The target is a ferredoxin–NAD(P)(+) reductase (naphthalene dioxygenase/salicylate 5-hydroxylase ferredoxin-specific) from unclassified Planctomycetota, possibly just one domain of it. Its site combines an acidic helical surface, an accessible methionine and neighboring loops.

Target sequence: MPKITFEPTGMSYDVAAGTSYLEFCQDNEVPHDFGCTVGSCGTCRCVVAAAPGAVNEISDDERDTVEMATDFDGARLGCQLVIKGDVSIRPVD

Starting minibinder, 75 residues: SKFMELIRLMKKLKKREKEKFEIRLEGHHFVIIGKEGEVFYVDENNSVEELRRLREKALSEEGKEIIDKIIKVLQ

The target's helical surface includes D61, D64, T65, E67, M68 and A69, while its loops supply S40, C41 and D71. The binder meets them with its first helix, its first strand and a loop.

Every structure and outcome here is a computed prediction, not a laboratory measurement. Each step is compared with the parent sequence, the best design so far, and only improvements are carried forward.

## Step 1: I7R

I7R is predicted to be harmful. In the binder's first helix, I7 rests against target D64, T65 and M68. With arginine, no reliable pose emerges. Despite the acids nearby, this spot probably suits a compact nonpolar side chain better than a long charged one.

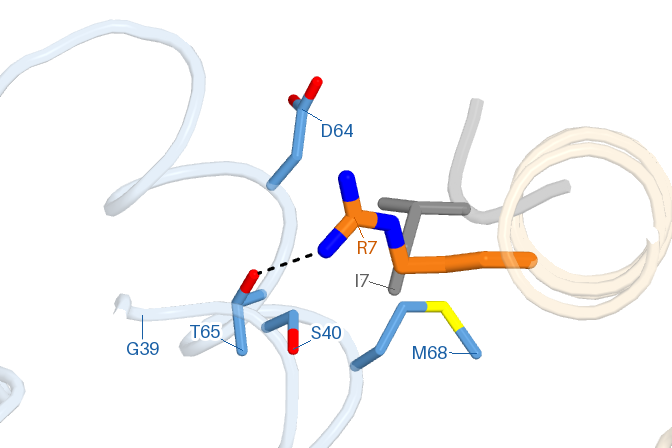
I7R, with the old side chain gray, the new one orange, and target residues including D64, T65 and M68 blue. Each close-up shows one of several predicted models, with close polar atoms joined by dashes; the discussion ignores those that don't recur across predictions.

## Step 2: K14M

The calculation disfavors K14M. Binder K14, farther along the helix, lies against target M68 and forms a salt bridge with D71. The variant cannot be placed with confidence. Methionine could imitate lysine's hydrocarbon stem, so the missing charge is a plausible cause.

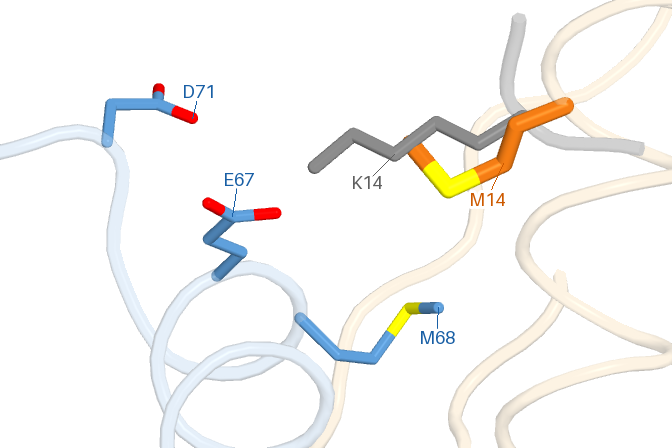
K14M beside target E67, M68 and D71.

## Step 3: R8I and K11R

Together, R8I and K11R come out behind in the prediction. On the binder's helix, R8 only grazes target D61 and D64, whereas K11 pairs with D64 and E67 and leans on M68. The new pose is uncertain. Losing a positive charge or reshaping those salt bridges could each be responsible.

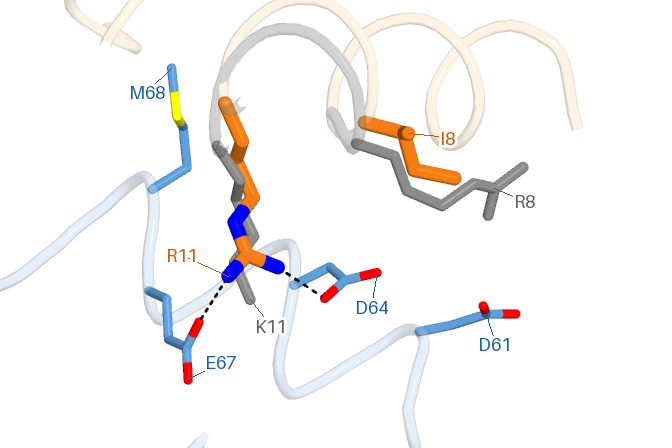
R8I and K11R with target D61, D64, E67 and M68.

## Step 4: R8K and L25W

The predicted effect of R8K with L25W is negative. R8K keeps the charge at a marginal contact. Binder L25, on the first strand, nestles among target C41, M68 and A69, with a backbone hydrogen bond to M68. No dependable pose results. Tryptophan may be too large there, though the mutations are not tested separately.

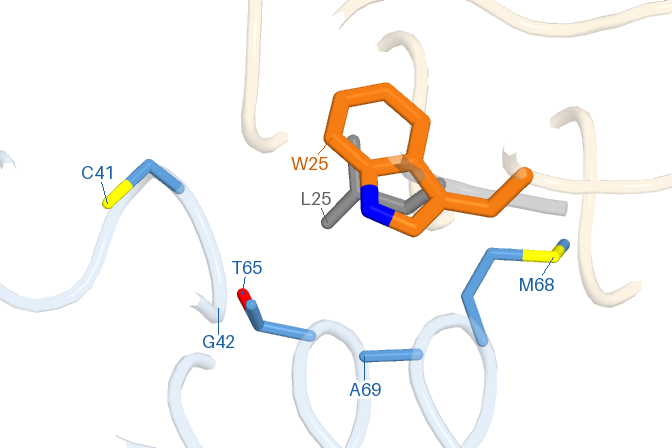
L25W among target C41, G42, T65, M68 and A69.

## Step 5: K11R and R24E

Combining K11R with R24E is disfavored by the calculation. K11R again alters the binder's link to target D64 and E67, while R24E reverses a charge on the first strand that only brushes M68. The placement is unresolved. An added acid may be unwelcome near this acidic surface, but K11R could also contribute.

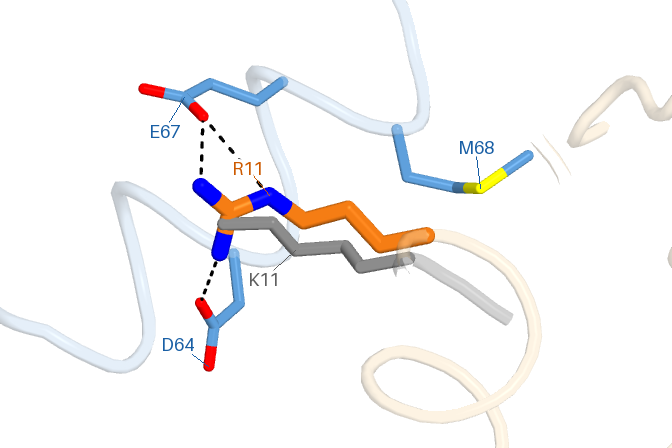
K11R facing target D64, E67 and M68.

## Step 6: M4W

M4W comes out behind in the prediction. Binder M4, early in the helix, lies against target D61, and the variant has no trustworthy pose. A rigid indole ring may fit poorly where flexible methionine can adapt.

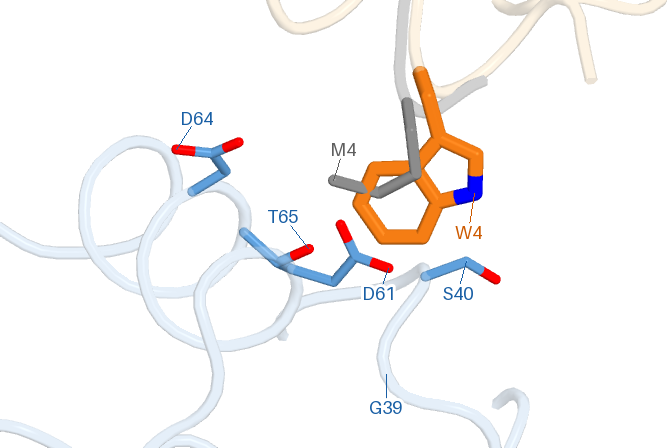
M4W near target S40, D61, D64 and T65.

## Step 7: M10W

For M10W, the predicted effect is negative. Binder M10 makes a nonpolar contact from the helix to target M68. Tryptophan is also hydrophobic, yet leaves the complex poorly defined, perhaps because its bulk crowds that methionine.

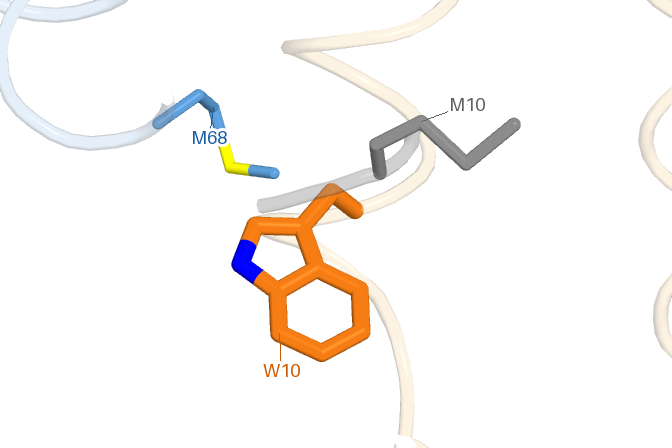
M10W near target M68, with the variant overlaid on the earlier design's pose.

## Step 8: H28E

H28E is predicted to be helpful and enters the parent sequence. In a binder loop, H28 touches target S40 and hydrogen-bonds to its backbone; E28 rests against C41 instead. The loops may fit together better, although the contacts do not explain why giving up a hydrogen bond pays.

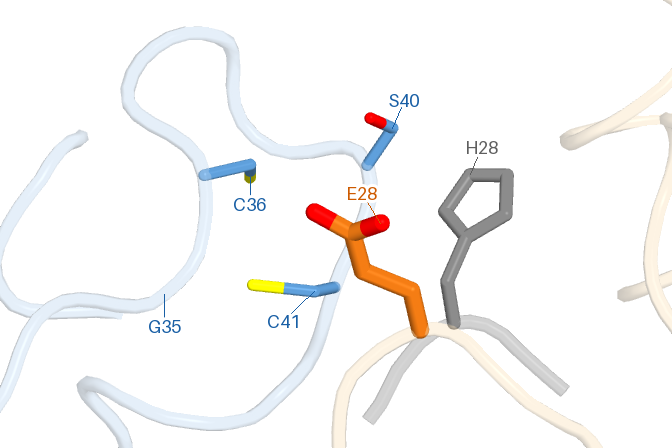
H28E beside target G35, C36, S40 and C41.

## Step 9: R8E

R8E is strongly disfavored by the calculation. In the updated parent sequence, binder R8 forms salt bridges with target D61 and D64. Glutamate yields no reliable pose, most likely because attraction to these acids turns into repulsion.

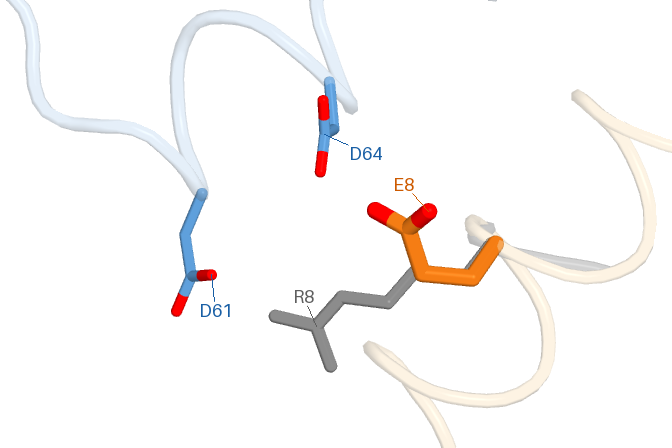
R8E near target D61 and D64, with the variant overlaid on the earlier design's pose.

## Step 10: M4D

M4D falls far behind in the prediction. Binder M4 still lies against target D61, while the aspartate variant cannot be confidently positioned. The mutation shortens the side chain and would put one carboxylate beside another, probably adding repulsion to lost packing.

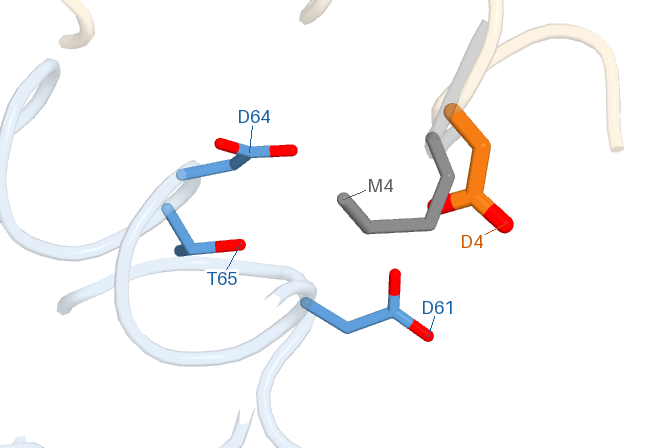
M4D with target D61, D64 and T65.

## Step 11: F3M

The calculation favors F3M, which joins the parent sequence. Near the start of the binder's helix, F3 touches target S40 and T65; M3 keeps only S40. Elsewhere, binder M4 and I7 gain contact with S40, and F30 on the second strand reaches target M68 as I7 and M10 ease away from it. The slimmer, flexible side chain may let the whole binder settle differently.

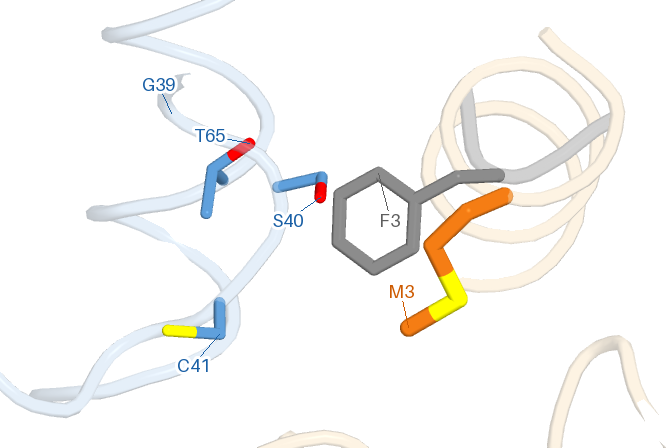
F3M beside target G39, S40, C41 and T65.

## Step 12: M10F and I23V

M10F with I23V is predicted to be harmful. Binder F10 presses against target M68, which M10 now only skims, and V23 on the first strand retains the M68 contact of I23. Binder K11, however, loses its contact with M68. The ring may displace it, or valine may fill the space less well; the pair does not separate these effects.

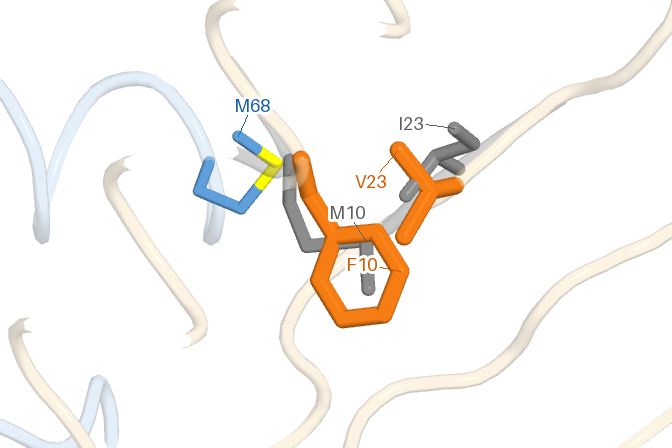
M10F and I23V around target M68.

## Step 13: I23D

The predicted effect of I23D is strongly negative. Binder I23 offers a hydrophobic surface to target M68, and aspartate leaves no credible pose. Holding a carboxylate against methionine would probably strip away water without supplying a compensating partner.

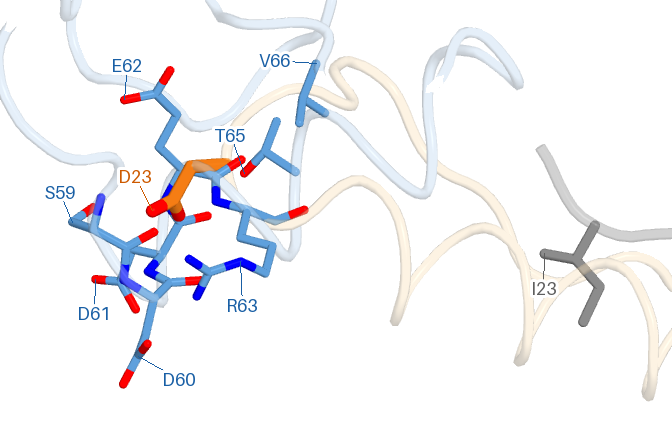
I23D overlaid on the earlier design's pose, with target residues including D61, E62, T65 and V66.

## Step 14: K20L and I33R

K20L and I33R together come out ahead in the prediction, and both are kept. Neither binder position, 20 in the first helix or 33 in the second strand, touches the target consistently before or after. The contacts do not explain the gain; an effect on the binder's own fold is possible.

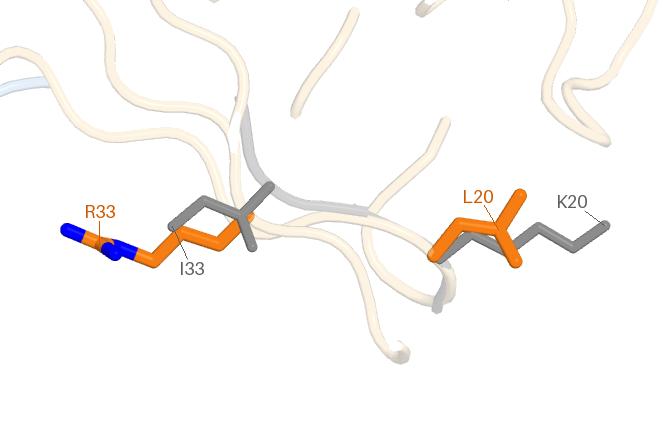
K20L and I33R, with no target residue close enough to draw.

## Step 15: E17F

E17F is predicted to be harmless but brings no clear gain, so the parent sequence keeps E17. Neither side chain at this position in the binder's helix makes lasting contact with the target, which may explain the tolerance.

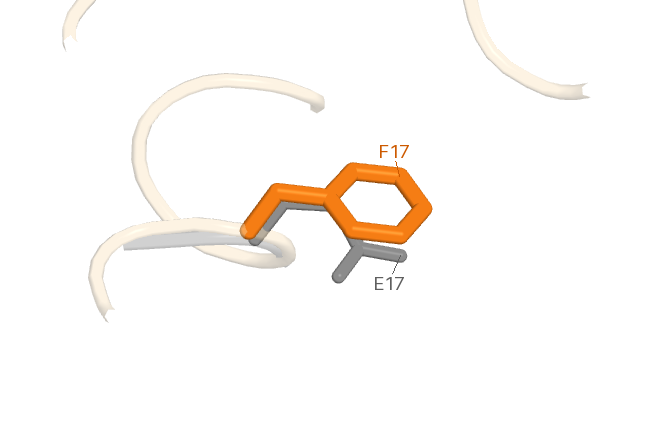
E17F, with no target residue near enough to show.

## Step 16: L25R

L25R is predicted to be very harmful. Binder L25 sits among target C41, M68 and A69, and arginine gives no dependable placement. This largely nonpolar patch probably accommodates a charge poorly, and displacing the strand could also break its backbone hydrogen bond to M68.

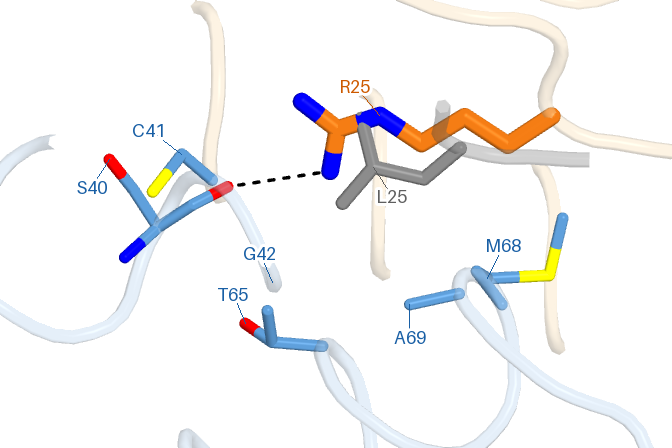
L25R among target residues including C41, M68 and A69.

## Step 17: I7V

I7V is disfavored by the calculation. Binder I7 now spans target S40, D64 and T65, whereas V7 reaches only D64. Valine keeps the branching but is one carbon smaller, apparently too short to link the target's loop and helix.

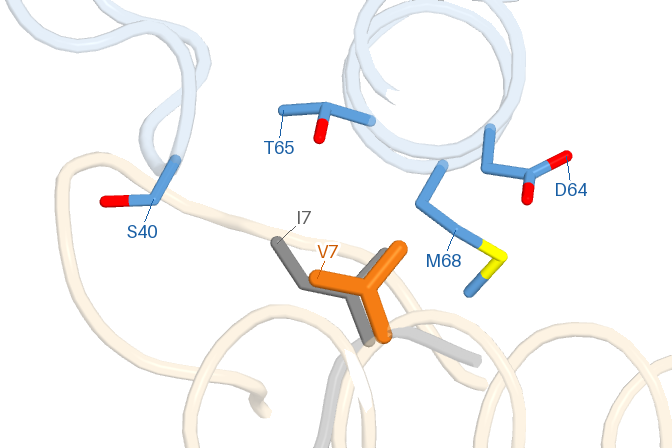
I7V with target S40, D64, T65 and M68.

## Step 18: I23R

I23R comes out far behind in the prediction. Binder I23 lies against target M68, while the variant's placement is uncertain. Since both charges fare badly here, the likely requirement is a nonpolar side chain.

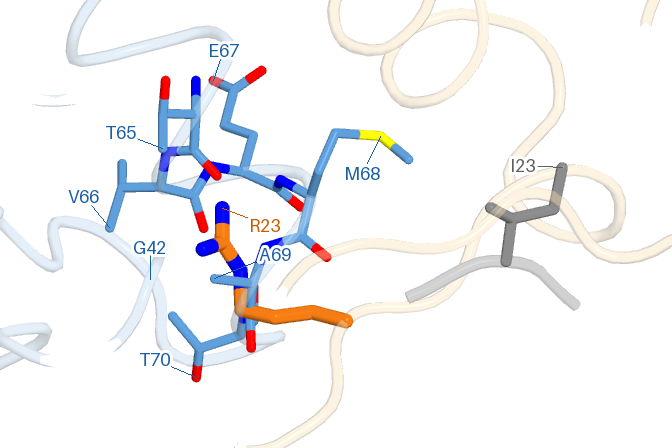
I23R overlaid on the earlier design's pose, with target residues including E67, M68 and A69.

## Step 19: I7L

The calculation strongly disfavors I7L. Binder L7 keeps target T65 but exchanges S40 and D64 for M68. Binder M4 also loses S40, while R24 gains target A69. Leucine matches isoleucine in size, so its different branching probably shifts the helix away from the target's loop.

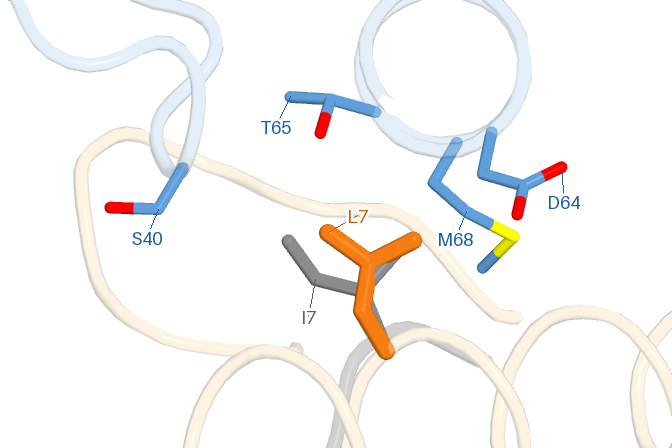
I7L beside target S40, D64, T65 and M68.

## The resulting design

The best design is the one from step 14, carrying F3M, K20L, H28E and I33R. It comes out far ahead of the start in the prediction, with moderate confidence in its interface.

Final sequence: SKMMELIRLMKKLKKREKELFEIRLEGEHFVIRGKEGEVFYVDENNSVEELRRLREKALSEEGKEIIDKIIKVLQ

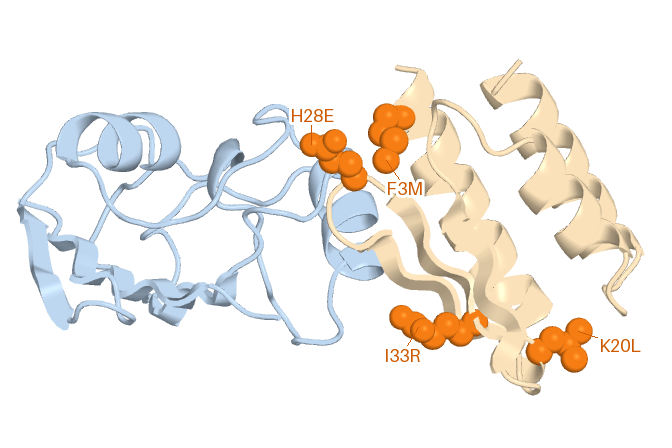
The final complex, with the target pale blue, the binder pale orange, and side chains that differ from the start as orange spheres.

## What this target wants from a binder

The predictions favor a fitted nonpolar surround for target M68, supplied by binder I23, L25 and F30 and, presumably through their stems, K11 and K14. L25 also touches target C41 and A69 and makes a backbone hydrogen bond to M68.

Around this center, they favor positive side chains facing the target's acids. In the final model, binder R8 pairs with target D61, K11 with D64 and E67, and R24 with D71.

Toward target S40, the preferred binder residues are flexible methionines at 3 and 4 and isoleucine at 7, where even valine and leucine are disfavored. Glutamate is favored over histidine at binder 28, beside target C41. Binder L20 and R33 are supported only as a pair.

The predictions argue most strongly against acids at binder 4 and 8, charges at 23 and 25, and leucine at 7. They also discourage tryptophan at 4 and 10, arginine at 7 and methionine at 14.